Client: The target is a HypC/HybG/HupF family hydrogenase formation chaperone from Pseudodesulfovibrio: MCLAVPAEVLSIDGDIAVCRVAQGRTTVKASLMLLPRMPVPGEFVIIHAGFALRVVDRKAAEETLRVLSESVESPQGASAEG

The starting nanobody, numbered sequentially along its chain, is: QVQLVESGGGLVQAGGSLRLSCAASGRTSSISAAGWFRQAPGKERESVAAISWVLGSIHYADSVKGRFTISRDNSKNTVYLQMNSLKPEDTAVYYCAAEDPDPSSDSGIQKYWGQGTQVTVSS

Folding the sequences together gives this model.
């Protein structure tokens, strides 16, 4: 059971999108073939196995990414036991 | 222009196998991805499997993972769907789709669909 992290569409070239992952500078490419419509830059998608599977709500995606970045940035050893 | 022709459908008993083929003809050199979709009566069309040779990636719907295999033969411009352990729930019209870049379109891509091939799995 995997929790999918939303990726932001940055640019589209043909049927391939370049998407930002985890609010950082990391990008991945995904085929848009499986989406019911073409997304636009700024929209968020769920990527699995190199394919965008669905467009997700921007507000919910941004909230998920905000919560995830707070979890990653916490020093787990210090805060968990302190 | 690209034309897609599906073949390999038919009637098969549950537990059986079929292999679908999707042959592409025309100006096929720029096609970057292909996939199989299906639509059962009264239901919306759903994706089954997809392959991108630009990205080297393969995706399967959860309902078919482990039973279906998508592959392609680039020398023949053909994509296959090997369907094993078929169930009555797999009964549908199966469609092949392919995409290529098209810089003359507003979206930058052209999507092509075949006319479909019927797969019927009897119990």

Consultant: All structures and binding outcomes here are computed rather than measured.

Client: The first trial is E99Y, in the binder's CDR3. How does it fare?

Consultant: It is expected to be a stronger binder and becomes the current lead. Glu99 touches the target's Met33 but holds a negative charge near its Asp15. Tyr99 rests against Gly14, Asp15 and Met38 and hydrogen-bonds to the Gly14 backbone. The binder's Lys111 gains a backbone hydrogen bond to the target's Leu35, while Ile109 leaves Gly14 and Asp15. Trading repulsion for a neutral ring probably helps.

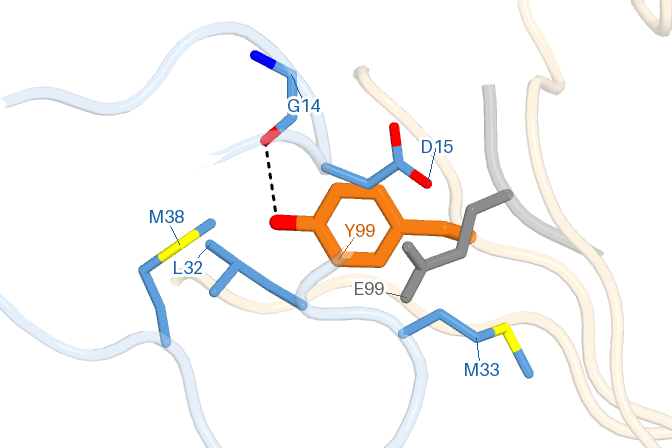
E99Y near the target's Gly14, Asp15, Met33 and Met38, with the old side chain gray, the new one orange and target residues blue. The close-ups each come from a single predicted structure, whose polar contacts are dashed; the description keeps to bonds found in a majority of the models.

Client: What about G35R in CDR1?

Consultant: It scores far below the current lead. Gly35 only grazes the target's Met33, and with arginine no reliable binding arrangement emerges. A long, charged side chain may not fit beside this hydrophobic surface.

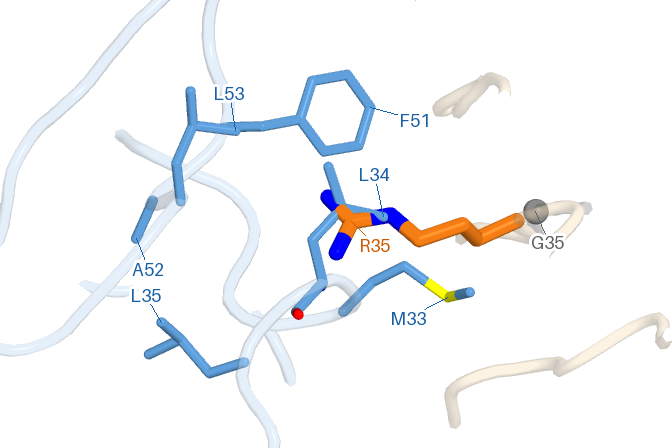
G35R overlaid on the earlier pose, near the target's Met33, Leu34 and Phe51.

Client: And A98N with K111R, both in CDR3?

Consultant: The pair is predicted to be harmless but no improvement, so it is not kept. Asn98, like alanine, only brushes the target's Met33. Arg111 preserves lysine's hydrogen bonds to the Met33 and Leu35 backbone, though not its packing against Met33. Either basic side chain seems able to donate those bonds.

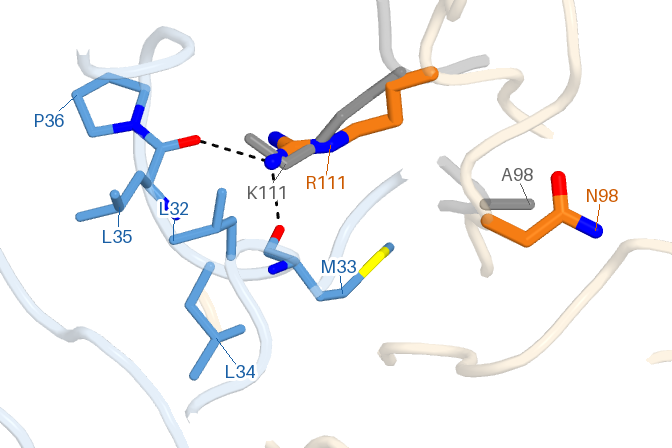
A98N and K111R near the target's Met33, Leu34 and Leu35.

Client: What does L55H do in CDR2?

Consultant: The calculation strongly disfavors it. Leu55 nestles against the target's Ile16, Lys29, Ala30 and Ser31, whereas the histidine variant has no dependable placement. A polar ring is probably a poor substitute for leucine's nonpolar branches.

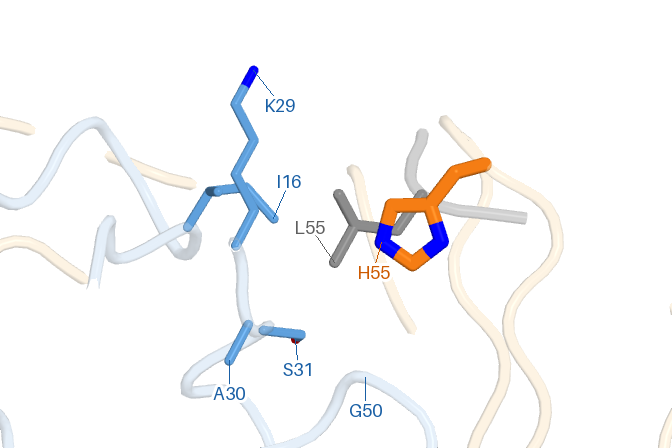
L55H overlaid on the earlier pose, near the target's Ile16, Lys29, Ala30 and Ser31.

Client: How about L55P?

Consultant: A much weaker binder is expected, with the complex left uncertain. Proline lacks leucine's reach toward that patch and also constrains the backbone, which could distort the loop.

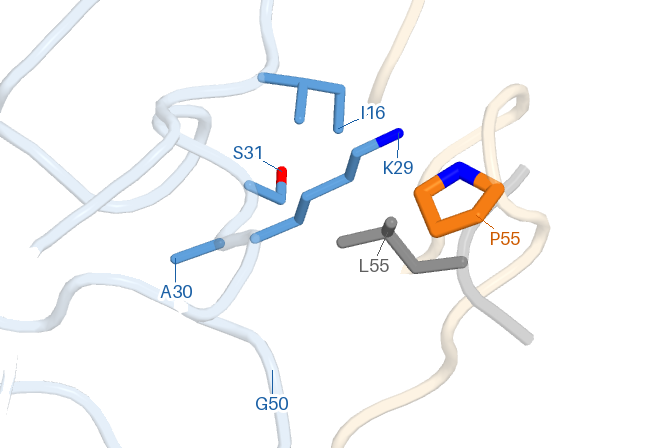
L55P beside the target's Ile16, Lys29, Ala30 and Ser31.

Client: Next is Y99N with K111F, in CDR3.

Consultant: This is predicted to be very harmful. Asparagine gives up the ring lying against the target's Gly14, Asp15 and Met38, and phenylalanine's side chain cannot hydrogen-bond to the Met33 and Leu35 backbone. No trustworthy complex results, and either substitution could be responsible.

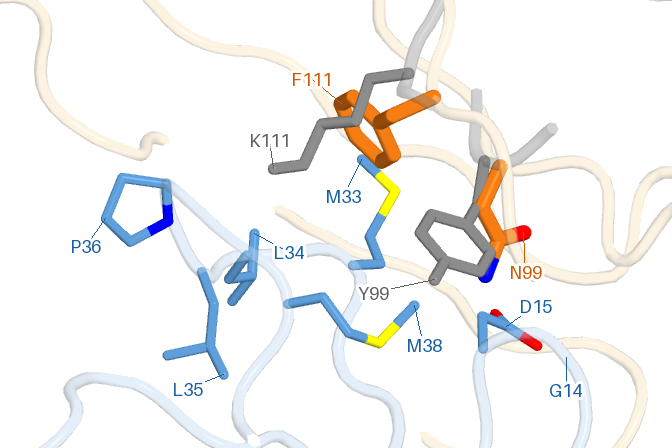
Y99N and K111F overlaid on the earlier pose, near the target's Gly14, Asp15, Met33 and Leu35.

Client: What happens with S32T in CDR1 and S52L in CDR2?

Consultant: Together they score far below the current lead. Ser32 hydrogen-bonds to the target's Asp15, and Ser52 lies against its Phe51. Both replacements are bulkier, so crowding is plausible, but the variant's position is too uncertain to show where.

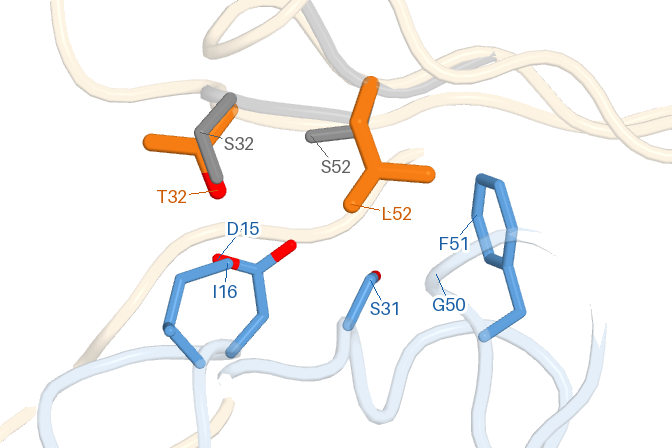
S32T and S52L overlaid on the earlier pose, near the target's Asp15 and Phe51.

Client: And L55V?

Consultant: Valine is heavily disfavored by the calculation and yields no convincing complex. It is hydrophobic but shorter than leucine, so it may fail to span the target's Ile16 and Lys29 to Ser31.

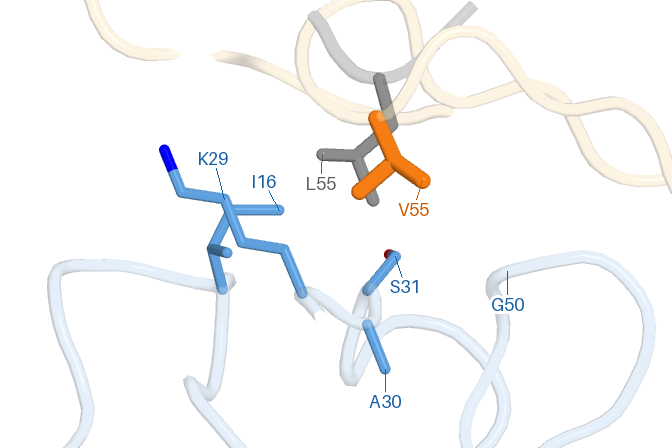
L55V beside the target's Ile16, Lys29, Ala30 and Ser31.

Client: What of L55I together with I109V in CDR3?

Consultant: This variant is expected to be a weaker binder, and its placement is unreliable. Isoleucine matches leucine's size but branches closer to the backbone, while valine shortens a side chain that touches the target's Arg37 in the current lead. Shape may matter at position 55, though this trial cannot separate the two effects.

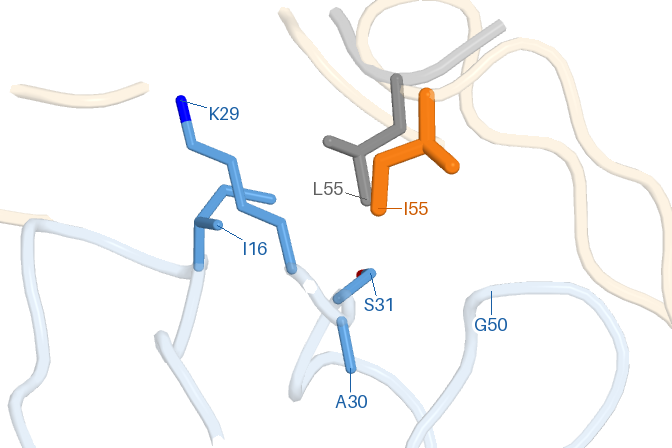
L55I beside the target's Ile16, Lys29, Ala30 and Ser31.

Client: How does I58Y, in CDR2, compare?

Consultant: It scores about level with the current lead and is not adopted. Both side chains only skim the target's Ala49 and Phe51, so the ring seems to add little.

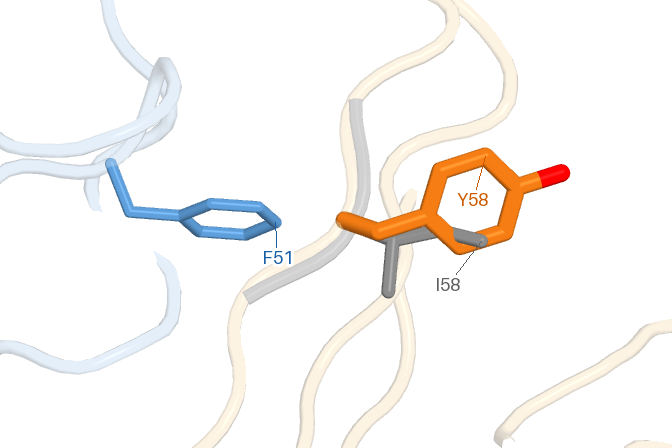
I58Y near the target's Phe51.

Client: And L55Y?

Consultant: Tyrosine is predicted to be very harmful, leaving no credible binding arrangement. Its long ring may be too large for the space leucine occupies against the target's Ile16 and Ala30.

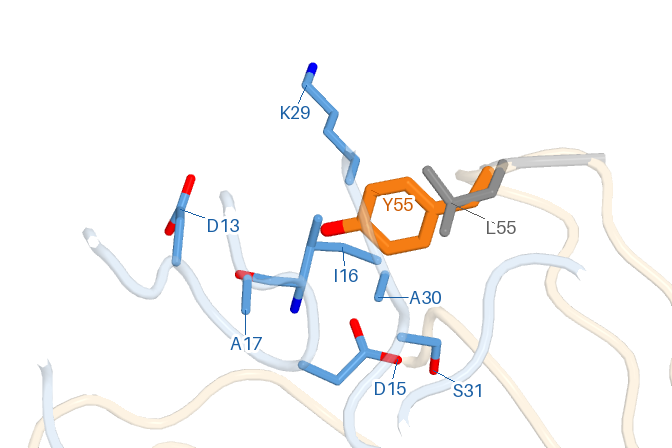
L55Y overlaid on the earlier pose, near the target's Ile16, Lys29, Ala30 and Ser31.

Client: What about S32R with A50L in CDR2?

Consultant: The calculation strongly disfavors them and cannot settle on a complex. Arginine could in principle pair with the target's Asp15, but it is much longer than the serine bonded there. Leucine adds bulk where Ala50 already meets the target's Leu34 and Phe51. Either might overfill the interface.

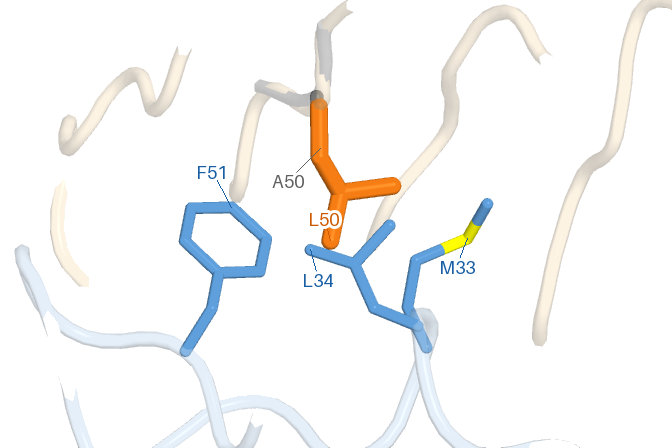
A50L overlaid on the earlier pose, near the target's Met33, Leu34 and Phe51.

Client: Next come P101R and I109R, both in CDR3.

Consultant: They are predicted to be helpful, and this variant becomes the current lead. Pro101 has no lasting target contact, whereas Arg101 forms salt bridges with the target's Asp13 and Asp15 and hydrogen-bonds to the Asp13 backbone. Position 109 exchanges contact with Arg37 for a light touch on Gly14. Positive charge plausibly suits this acidic loop, although neither substitution is tested alone.

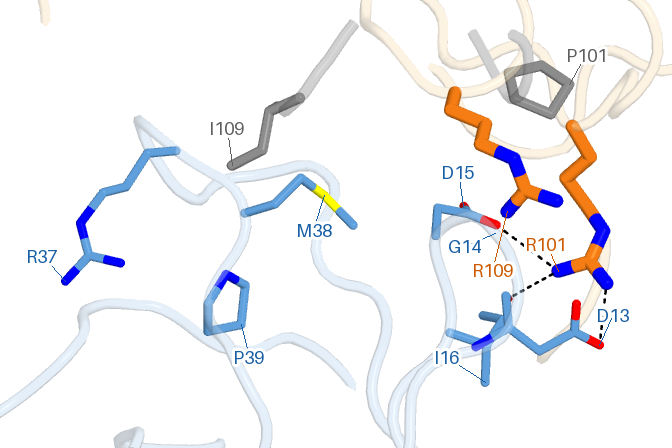
P101R and I109R near the target's Asp13, Gly14, Asp15 and Arg37.

Client: What does L55A give?

Consultant: It scores far below the current lead, with no well-defined complex. A lone methyl group probably leaves the patch around the target's Ile16 and Ala30 largely uncovered.

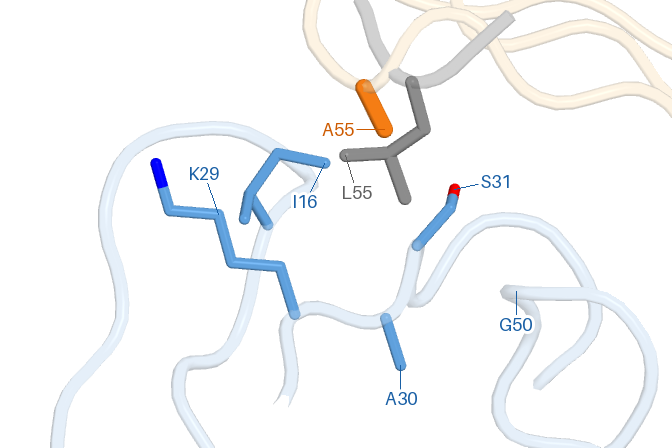
L55A beside the target's Ile16, Lys29, Ala30 and Ser31.

Client: And W53I with S57A, in CDR2?

Consultant: A stronger binder is expected, so both enter the current lead. Neither residue at position 53 contacts the target consistently, and Ala57 lies against the target's Phe51 as serine does, perhaps suiting that ring better without a hydroxyl. Elsewhere, the binder's Phe37 and Tyr99 gain packing on Met33, and Tyr99 on Met38. Tyr99 stops packing on Gly14, and Arg101 loses its bonds to Asp13. The credit cannot be assigned to one substitution.

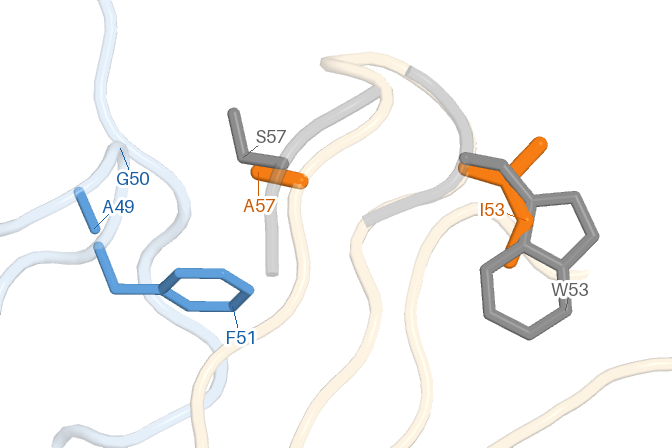
W53I and S57A with the target's Ala49, Gly50 and Phe51.

Client: How does V54Y, also in CDR2, do?

Consultant: It is disfavored by the calculation. Tyrosine touches the target's Ile16 just as valine does, and the binder's Arg101 even regains its bonds to Asp13. The contacts do not explain the drop.

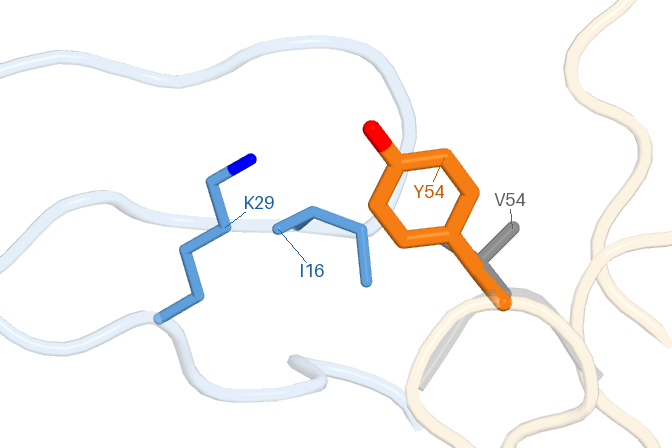
V54Y near the target's Ile16 and Lys29.

Client: What about D100F in CDR3?

Consultant: This scores above the current lead and replaces it. Neither aspartate nor phenylalanine holds a contact with the target, although the binder's Arg109 now packs against the target's Gly14. The effect may be indirect, through loop shape or the removal of negative charge from a loop facing an acidic surface.

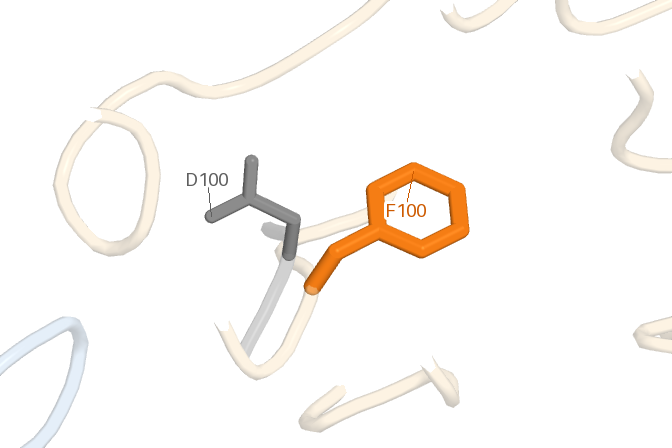
D100F, with no target residue close enough to be drawn.

Client: And S32A with S52A?

Consultant: The pair is predicted to be harmful and is not kept. Ala32 cannot make serine's hydrogen bond to the target's Asp15, while Ala52 retains contact with Phe51. The binder's Arg109 also loses contact with Met38. The missing hydrogen bond is a likely cause, though it is not isolated.

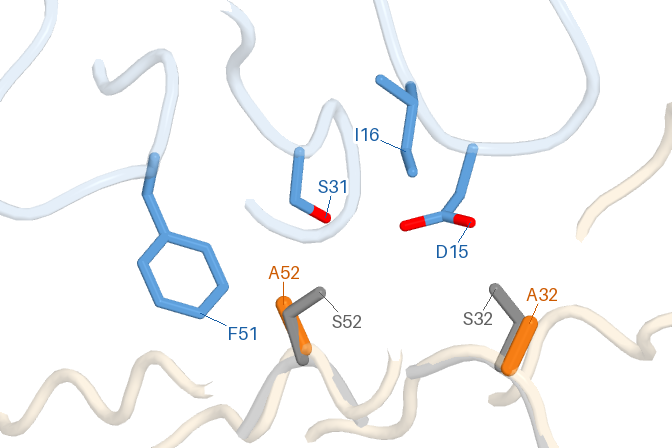
S32A and S52A near the target's Asp15 and Phe51.

Client: Which design comes out best overall?

Consultant: The one carrying W53I, S57A, E99Y, D100F, P101R and I109R. It is expected to be a much stronger binder than the start, and its interface is modelled with confidence. Its sequence is: QVQLVESGGGLVQAGGSLRLSCAASGRTSSISAAGWFRQAPGKERESVAAISIVLGAIHYADSVKGRFTISRDNSKNTVYLQMNSLKPEDTAVYYCAAYFRDPSSDSGRQKYWGQGTQVTVSS

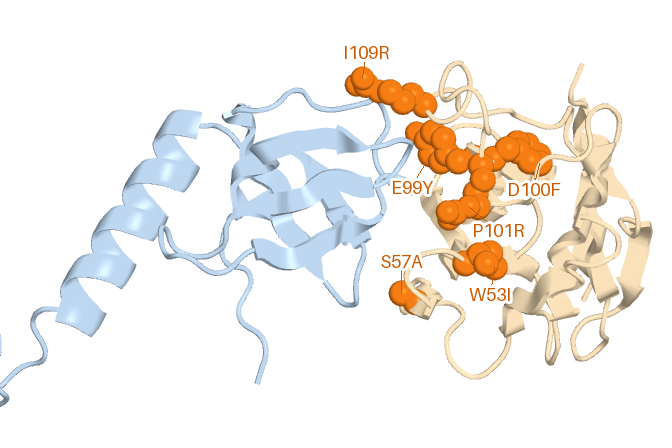
The whole final complex, with the target pale blue, the binder pale orange and side chains differing from the start as orange spheres.

Client: So what does this target want from a binder?

Consultant: The predictions favor leucine at binder position 55, against the target's Ile16 and Lys29 to Ser31, with valine beside it at 54. Every variant replacing that leucine scores lower. The target's hydrophobic Met33, Leu34 and Phe51 are covered by the binder's Phe37, His59 and small residues at 33, 50, 52 and 57. Variants adding bulk at 35, 50 or 52 are disfavored, though the latter two include other substitutions.

Near the target's Asp15, the predictions favor serine at 32 as a hydrogen-bond donor and tyrosine at 99, which also reaches Met33 and Met38. Lysine or arginine at 111 bonds to the target's exposed Met33 and Leu35 backbone. Arginines at 101 and 109 are favored as a pair: Arg109 ends up against the target's Ile12, Gly14 and Met38, while Arg101's salt bridges do not persist in the best design. Acidic residues at 99 and 100 appear best avoided.